# Fitting a nanobody to a bacterial cupin domain

Target, a bacterial ChrR-like cupin domain-containing protein: MLSPTDSIVFSNLLEKAVTLRNSDEWDEFRPGVTAHWLYHEDGDGPSAVLLRYQPGARVTEHEHVGYEHMFVLDGDQFDEHGSYPAGSFVVNPPGTCHSPGSVGGCVALLIYERAVRFIDEP

Starting nanobody (VHH): QVQLQESGGGLVQPGGSLRLSCAASGDTSSIIVMGWYRQSPGKQRELVATINNLGYTYHVYSVKGRFTISRENAKNAWYLQMNSLKPEDTGVYYCHAIIKDQGESWGQGTQVTVSS

In silico complex, binder last:
Amino acid sequence: MLSPTDSIVFSNLLEKAVTLRNSDEWDEFRPGVTAHWLYHEDGDGPSAVLLRYQPGARVTEHEHVGYEHMFVLDGDQFDEHGSYPAGSFVVNPPGTCHSPGSVGGCVALLIYERAVRFIDEP
Amino acid sequence: QVQLQESGGGLVQPGGSLRLSCAASGDTSSIIVMGWYRQSPGKQRELVATINNLGYTYHVYSVKGRFTISRENAKNAWYLQMNSLKPEDTGVYYCHAIIKDQGESWGQGTQVTVSS
């Protein structure tokens, strides 16, 4: 949907993370995790999405095929490498793997160069 | 390395209470997430509750309002207060930790039996 000559602006994401957290404006993504897409294309192209982790959710191990940039807007996220409260910015380079989760629940902005690959899926 | 040891299990009547303790030793400053799992006979080990190094907590629906996870930073310990116990809570309870860049560690388990 993005044109190479035009910008698209998503204002007030910090406020939206809080107000959307309890709304029903989310698509299924993974068990315990839902998505509010800002943009994405079919296939393995770039995308940006707000992910909502329910308290106690854990995503199975996956590999980052391209760069993944994550900004935690609300709540907490963790993986094998650390804990990430709101305000954290995490860069996951290609070839890295993790199984992220959230104890208290979170909303995070994810920017993917490429869709991730789950380790135990054919 | 982080080593975990549970205590506080036992036999209790329905409606009773128990408090489980998990003591951590070794490189405890690297613990990111602390938790409790349980395994009932014939079933897979399941999550019960977690607390992270930021203080957030989570309890699965079946124990919410009856069980409370807590931690004691000064002692490298976390606890599971179990109230209003039901026969369905019977199982082996394991403490669990996720350790920064070292994977996960498990205790050996403590038996909880809720029976009249």
């Amino acid at each position: 949907m993005l044109s190479p000559t035009d910008s698209i602006v998503f204002s007030n994401l910090l406020e939206k993370a809080v107000t959307l957290r309890n709304s029903d404006e989310w698509d299924e993504f993974r068990p315990g995790v839902t998505a509010h897409w800002l943009y994405h294309e079919d296939g393995d192209g770039p995308s940006a999405v707000l992910l909502r982790y329910q308290p106690g959710a854990r995503v199975t191990e996956h590999e980052h095929v391209g760069y993944e940039h994550m900004f935690v807007l609300d709540g907490d996220q963790f993986d094998e490498h650390g804990s990430y409260p709101a305000g954290s910015f995490v860069v996951n380079p290609p070839g890295t793997c993790h199984s992220p989760g959230s104890v208290g629940g979170c909303v995070a902005l994810l920017i993917y160069e490429r869709a991730v690959r789950f380790i135990d899926e054919p | 390395q982080v080593q975990l040891q549970e205590s506080g299990g036992g036999l209790v009547q329905p409606g009773g209470s128990l408090r489980l303790s998990c003591a951590a030793s070794g490189d405890t400053s690297s613990i990111i997430v602390m938790g409790w799992y349980r395994q009932s006979p014939g079933k897979q080990r399941e999550l019960v509750a977690t607390i992270n190094n930021l203080g957030y907590t989570y309890h699965v629906y079946s124990v919410k309002g009856r069980f409370t996870i807590s931690r004691e930073n000064a002692k490298n310990a976390w606890y599971l207060q179990m109230n209003s116990l039901k026969p369905e809570d019977t199982g082996v309870y394991y403490c669990h930790a996720i350790i920064k860049d070292q994977g996960e560690s498990w205790g050996q388990g403590t038996q909880v039996t809720v029976s009249s």

The target site spans strand residues Asp76, Phe78, Asp79, Gly82, Ser83 and Pro85, and loop residues Pro55, Gly56, Arg58, Gly75, Glu80, His81, Val103 and Gly104. Numbering is sequential along each chain, and all mutations are in the binder. Every structure and binding outcome here is a computer prediction, not a measurement.

## CDR2 and the flanking loops

Step 1. Is N52S+I99F a predicted improvement or regression over the starting design?

Result: A large regression. In CDR2, Asn52 hydrogen-bonds to target Asp76 and touches target Val103, while Ile99 in CDR3 only grazes target Glu80. The variant cannot be placed reliably, and neither mutation can be singled out.

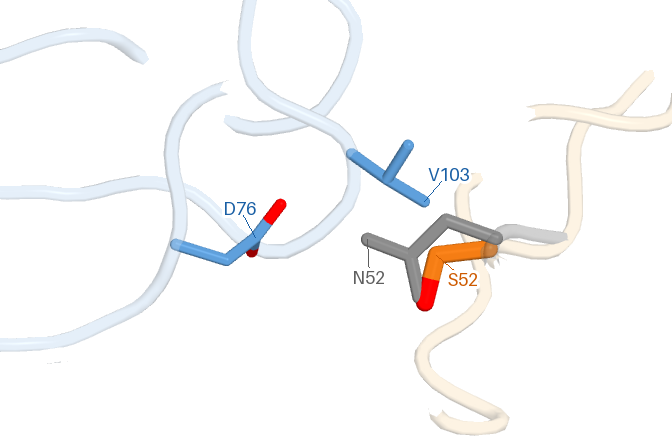
N52S overlaid on the earlier pose near target Asp76 and Val103, with the old side chain gray, the new one orange and target residues blue. The close-ups each come from a single predicted structure, whose polar contacts are dashed; the text counts only contacts that most of the models share.

Step 2. Should Y56L+Y58F go into affinity maturation?

Result: No; predicted binding drops sharply. In CDR2, Tyr56 covers target Gly75, Asp76, Val103 and Gly104, and Tyr58 covers target Pro55, Gly56 and Val103. Losing one ring and both hydroxyls leaves no dependable pose, though either mutation could be responsible.

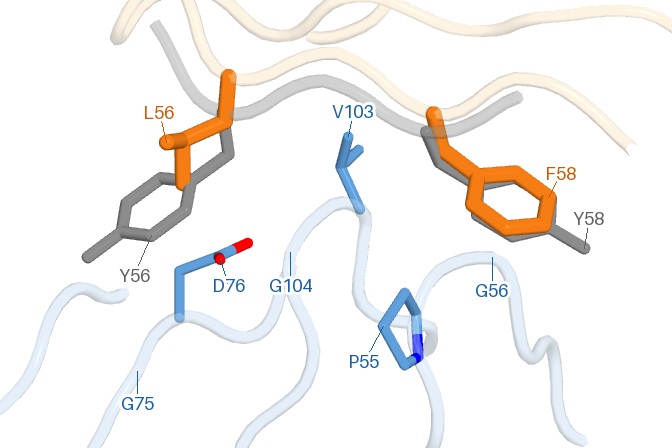
Y56L+Y58F beside target Pro55, Gly56, Asp76 and Val103.

Step 3. What happens to predicted affinity with I32T?

Result: It falls steeply. Ile32 in CDR1 rests against target Gly82 and Ser83. With the smaller, polar threonine, docking becomes uncertain, suggesting that this stretch needs nonpolar bulk against it.

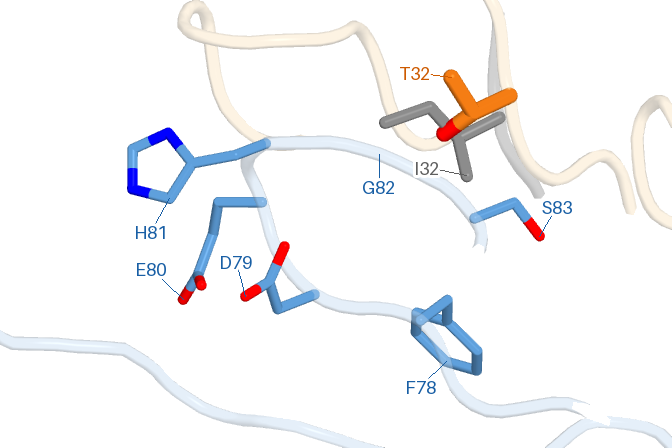
I32T beside target Phe78, Gly82 and Ser83.

Step 4. If the running best acquires T57V, which way does predicted binding move?

Result: Upward, and T57V is carried forward. Thr57 in CDR2 brushes target Val103 and Gly104; valine, with a methyl replacing the hydroxyl, brushes only Val103. These faint contacts do not explain the gain.

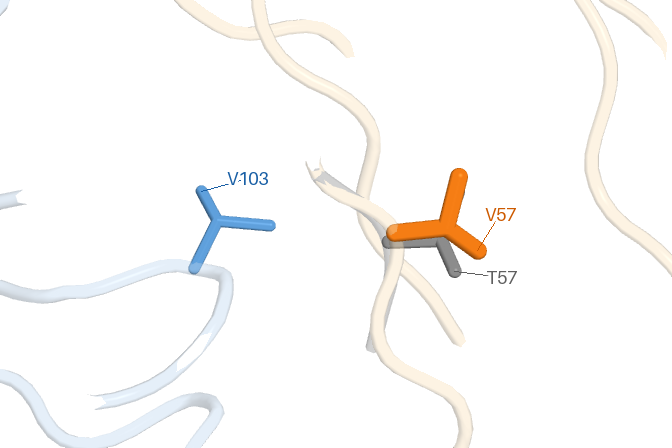
T57V beside target Val103.

Step 5. Would I regret ordering V33L+Y56V?

Result: Probably; modelled binding is far worse. Val33 in CDR1 meets target Phe78, and Tyr56 spans the patch around target Asp76 and Val103. No convincing complex emerges. Leucine may crowd Phe78, or valine may be too short at position 56.

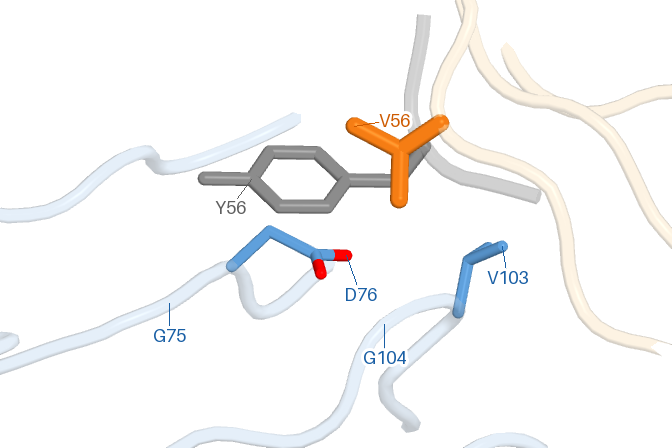
Y56V overlaid on the earlier pose near target Asp76, Val103 and Gly104.

Step 6. Is Y56G a predicted improvement or regression over the running best?

Result: A severe regression, with no trustworthy pose. Glycine removes the whole side chain lying over target Asp76, Val103 and Gly104, and adds flexibility. Position 56 apparently needs a side chain that reaches this patch.

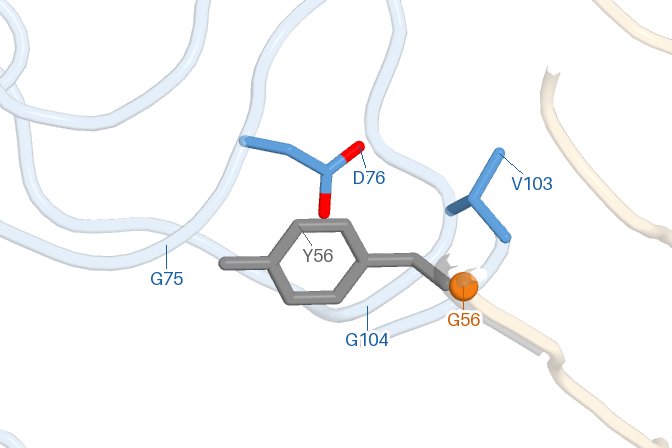
Y56G overlaid on the earlier pose near target Asp76, Val103 and Gly104.

## CDR3 and the CDR2 face

Step 7. Does Y58A+D101R belong in affinity maturation?

Result: No; it is predicted to undermine binding badly. Alanine removes the ring covering target Pro55 and Gly56. Arginine reverses the charge of CDR3's Asp101, which hydrogen-bonds to target His81 and, backbone to backbone, to target Glu80. Either could explain why no clear pose remains.

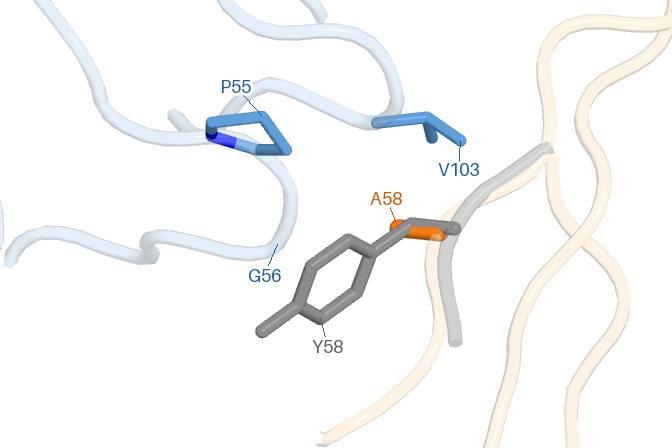
Y58A overlaid on the earlier pose near target Pro55, Gly56 and Val103.

Step 8. How does computed affinity respond to T50G+D101G?

Result: It plunges, and placement is unreliable. Thr50 in CDR2 touches target Val103, while Asp101 holds target Glu80 and His81. The glycines remove both side chains and may loosen both loops.

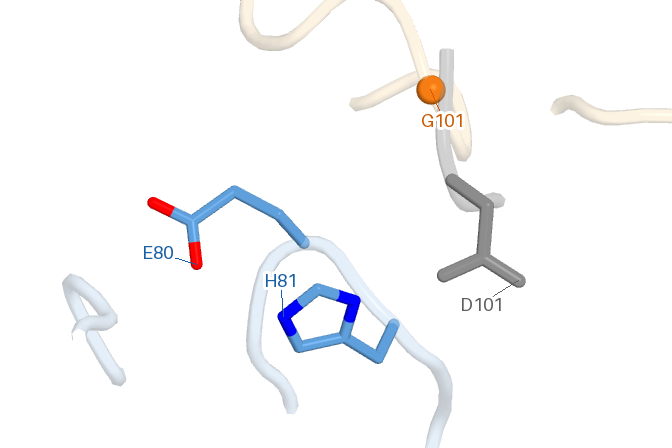
D101G beside target Glu80 and His81.

Step 9. If the running best gains N52T+V57G, where is binding expected to go?

Result: Far downward, with no settled pose. Branched threonine replaces the asparagine bonded to target Asp76, and glycine replaces a valine that hardly meets the target. A disturbed CDR2 shape is one possible cause.

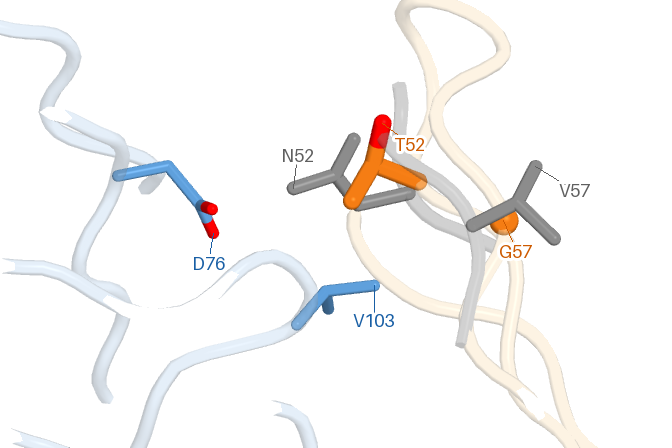
N52T+V57G overlaid on the earlier pose near target Asp76 and Val103.

Step 10. Is D101I an order I'd regret?

Result: Probably; predicted binding collapses, along with confidence in the pose. Isoleucine's side chain cannot hydrogen-bond to target His81, and its branching may disturb the backbone pairing with target Glu80. This lone mutation suggests that aspartate matters here.

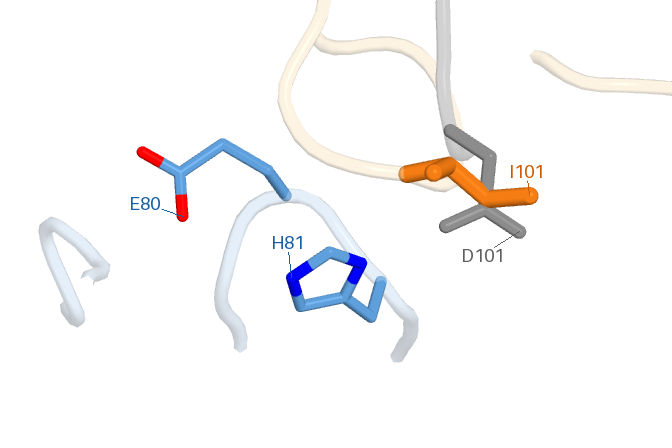
D101I overlaid on the earlier pose near target Glu80 and His81.

## Around target Asp76 and Arg58

Step 11. Does N52S+Y56R improve or worsen predicted binding?

Result: It improves greatly, and both mutations are kept. Ser52 still touches target Val103 but gives up the hydrogen bond to target Asp76. Arg56 loses tyrosine's contact with target Gly75, keeps the others and forms a salt bridge with Asp76.

Binder Leu54 now reaches Asp76 too, and Val33 gains Val103, while binder Ile32 trades target Ser83 for Phe78. Charge pairing plausibly helps, but serine may contribute. Clearly N52S, also present in step 1, can be tolerated.

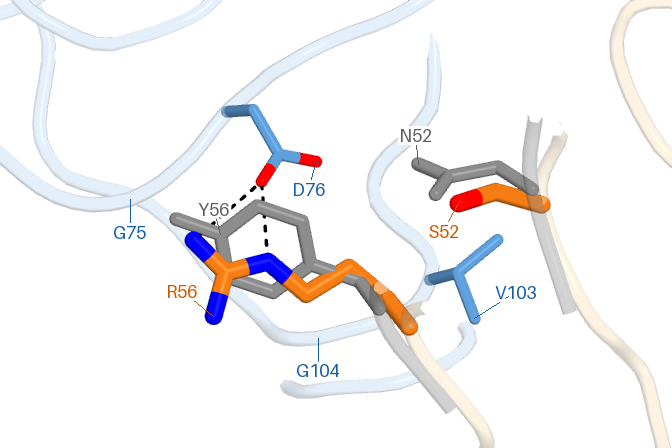
N52S+Y56R beside target Asp76, Val103 and Gly104.

Step 12. Should N53I+R56F advance to affinity maturation?

Result: No; computed binding is much weaker, and the pose is doubtful. Neither nonpolar replacement can supply what it displaces: the hydrogen bond from CDR2's Asn53 to target Ser83, or Arg56's salt bridge with target Asp76.

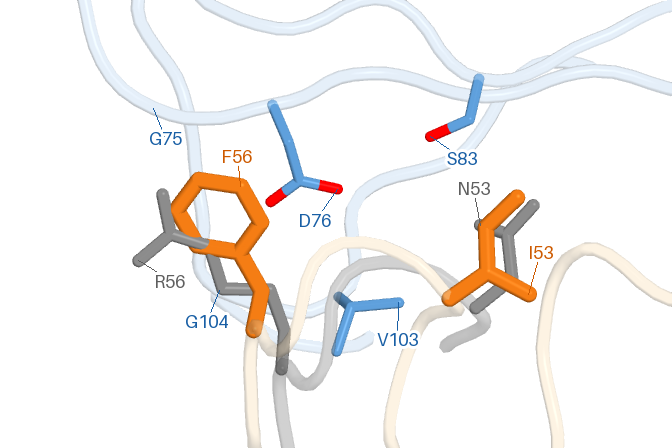
N53I+R56F beside target Asp76, Ser83 and Val103.

Step 13. What does T50A+E104D do to predicted affinity?

Result: Affinity rises, and the pair joins the running best. Ala50 keeps threonine's contact with target Val103. In CDR3, Asp104, like the glutamate before it, forms a salt bridge with target Arg58 while lying near the like-charged target Glu80. Binder framework residue Leu47 newly meets target Gly56, and CDR3's Ile98 reaches Arg58. Shorter side chains may allow a closer fit, though the credit cannot be divided.

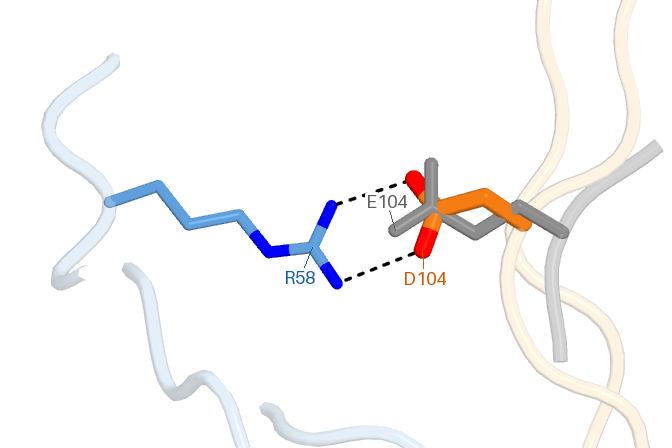
E104D beside target Arg58.

Step 14. If the running best takes on D104M, which way does modelled binding move?

Result: Downward. Neutral methionine only skims target Arg58, so the salt bridge disappears, as does binder Ile98's contact with that arginine. The charge pair seems worth more than any relief from repulsion by target Glu80.

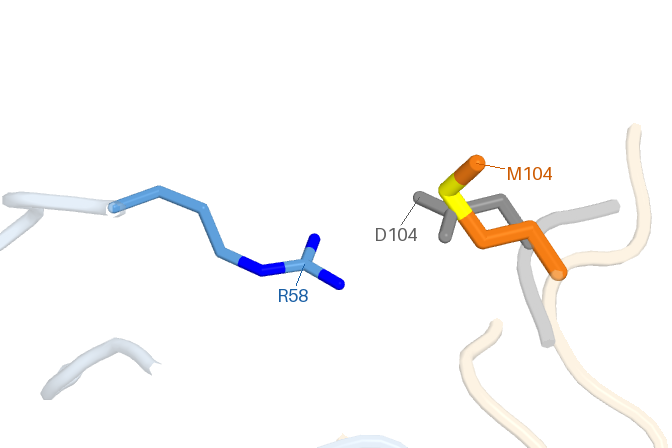
D104M beside target Arg58.

Step 15. Would ordering V57D+I98S be a cause for regret?

Result: Probably; expected binding is much poorer. Asp57, like valine, scarcely meets target Val103. Ser98 makes no lasting contact where isoleucine lay against target Arg58 and Phe78. Binder Asp104 loses its salt bridge, and binder Arg56 fits less snugly against target Asp76. Losing isoleucine's bulk is a likely cause, but the new charge may also hurt.

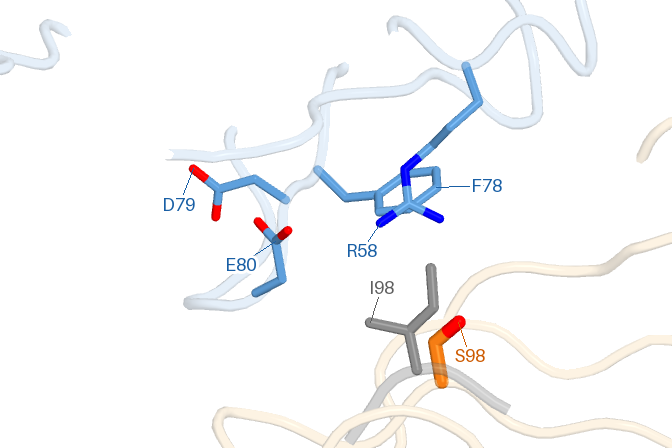
I98S beside target Arg58 and Phe78.

## CDR2 over target Asp76 and Val103

Step 16. Is A50T+R56Y a predicted improvement or regression?

Result: A large regression. Both positions revert to their starting residues. Thr50 still touches target Val103, and Tyr56 covers target Asp76, Val103 and Gly104, but without a salt bridge. Binder Ile32, Leu47 and Leu54 lose target Phe78, Gly56 and Asp76, respectively. Covering the patch seems no substitute for matching its charge, though position 50 also changes.

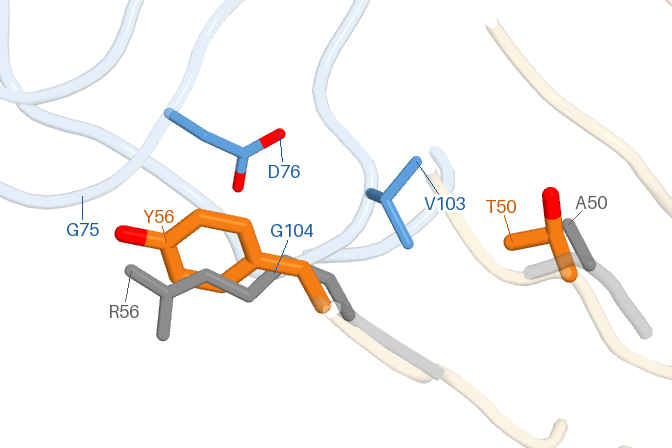
A50T+R56Y beside target Asp76, Val103 and Gly104.

Step 17. Should A50M+R56L enter affinity maturation?

Result: No; predicted binding weakens. Met50 keeps the contact with target Val103. Leu56 touches target Asp76 and Val103 but misses Gly104 and has no charge to pair. Binder Ile98 gains target Glu80, while Ile32 loses target Phe78 and Leu54 loses Asp76. The missing salt bridge is again a suspect, alongside methionine's bulk.

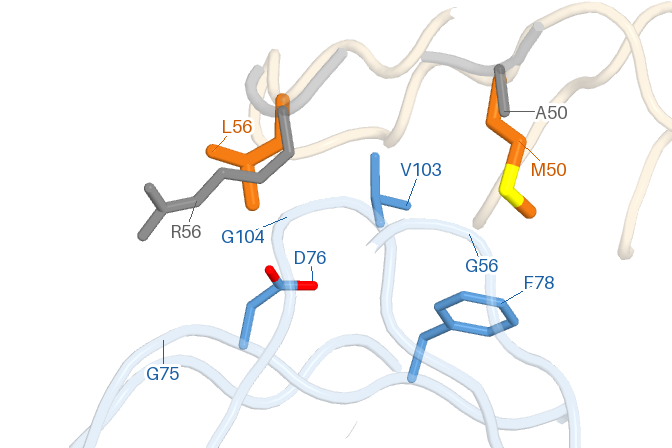
A50M+R56L beside target Asp76, Phe78 and Val103.

Step 18. What happens to computed affinity with V33I+R56Q?

Result: It falls. Ile33 keeps target Phe78 but loses target Val103. Gln56 covers the same patch as arginine, hydrogen-bonding to target Asp76 and the backbone of target Gly104. Binder Ile32 loses Phe78, and Ile98 loses target Arg58. Neutral bonds may not replace the salt bridge, or the larger Ile33 may disturb the fit.

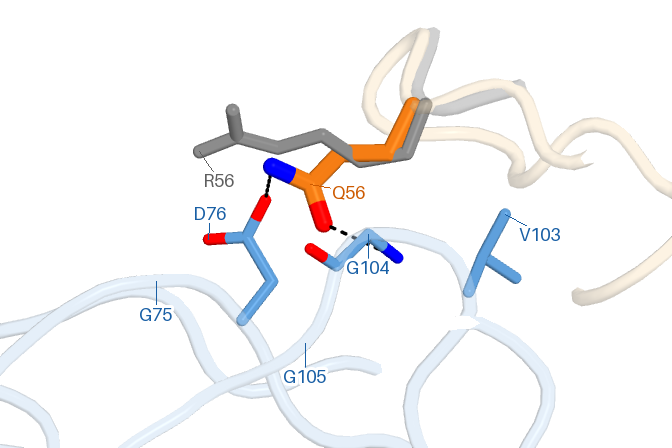
R56Q beside target Asp76, Val103 and Gly104.

## What this target wants

The best design comes from step 13 and carries T50A, N52S, Y56R, T57V and E104D. It is predicted to bind far better than the start, with a confidently modelled interface.

Final sequence: QVQLQESGGGLVQPGGSLRLSCAASGDTSSIIVMGWYRQSPGKQRELVAAISNLGRVYHVYSVKGRFTISRENAKNAWYLQMNSLKPEDTGVYYCHAIIKDQGDSWGQGTQVTVSS

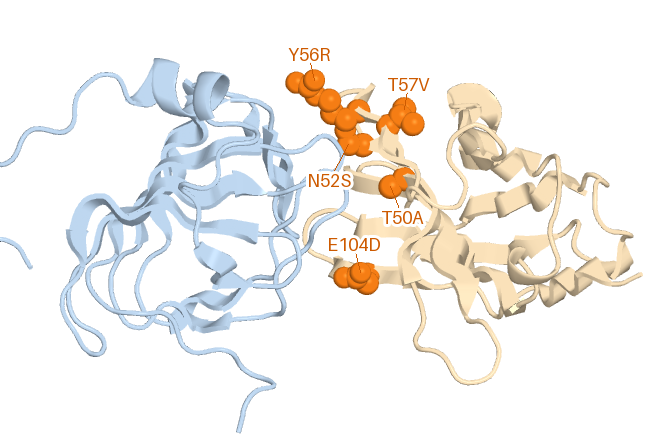
The final complex, with the target pale blue, the binder pale orange and side chains differing from the start as orange spheres.

The predictions favor two charge pairs: binder Arg56 with target Asp76, and an acidic residue at binder position 104 with target Arg58. They also favor binder Asp101 against target Glu80 and His81, with binder Asn53 bonded to target Ser83.

Nonpolar binder residues Ile32, Val33 and Ile98 surround target Phe78, while binder Leu54 meets target Pro85 and binder Tyr58 covers target Pro55 and Gly56. Near target Val103, the favored binder combination is small Ala50 and Ser52 with Val57, though only the valine is tested alone.

The clearest things to avoid are the single mutations that lower predicted binding: threonine at binder position 32, glycine at 56, isoleucine at 101 and methionine at 104. Evidence from paired mutations also argues, less firmly, against replacing Arg56 with a neutral residue, enlarging Val33 or shrinking Ile98.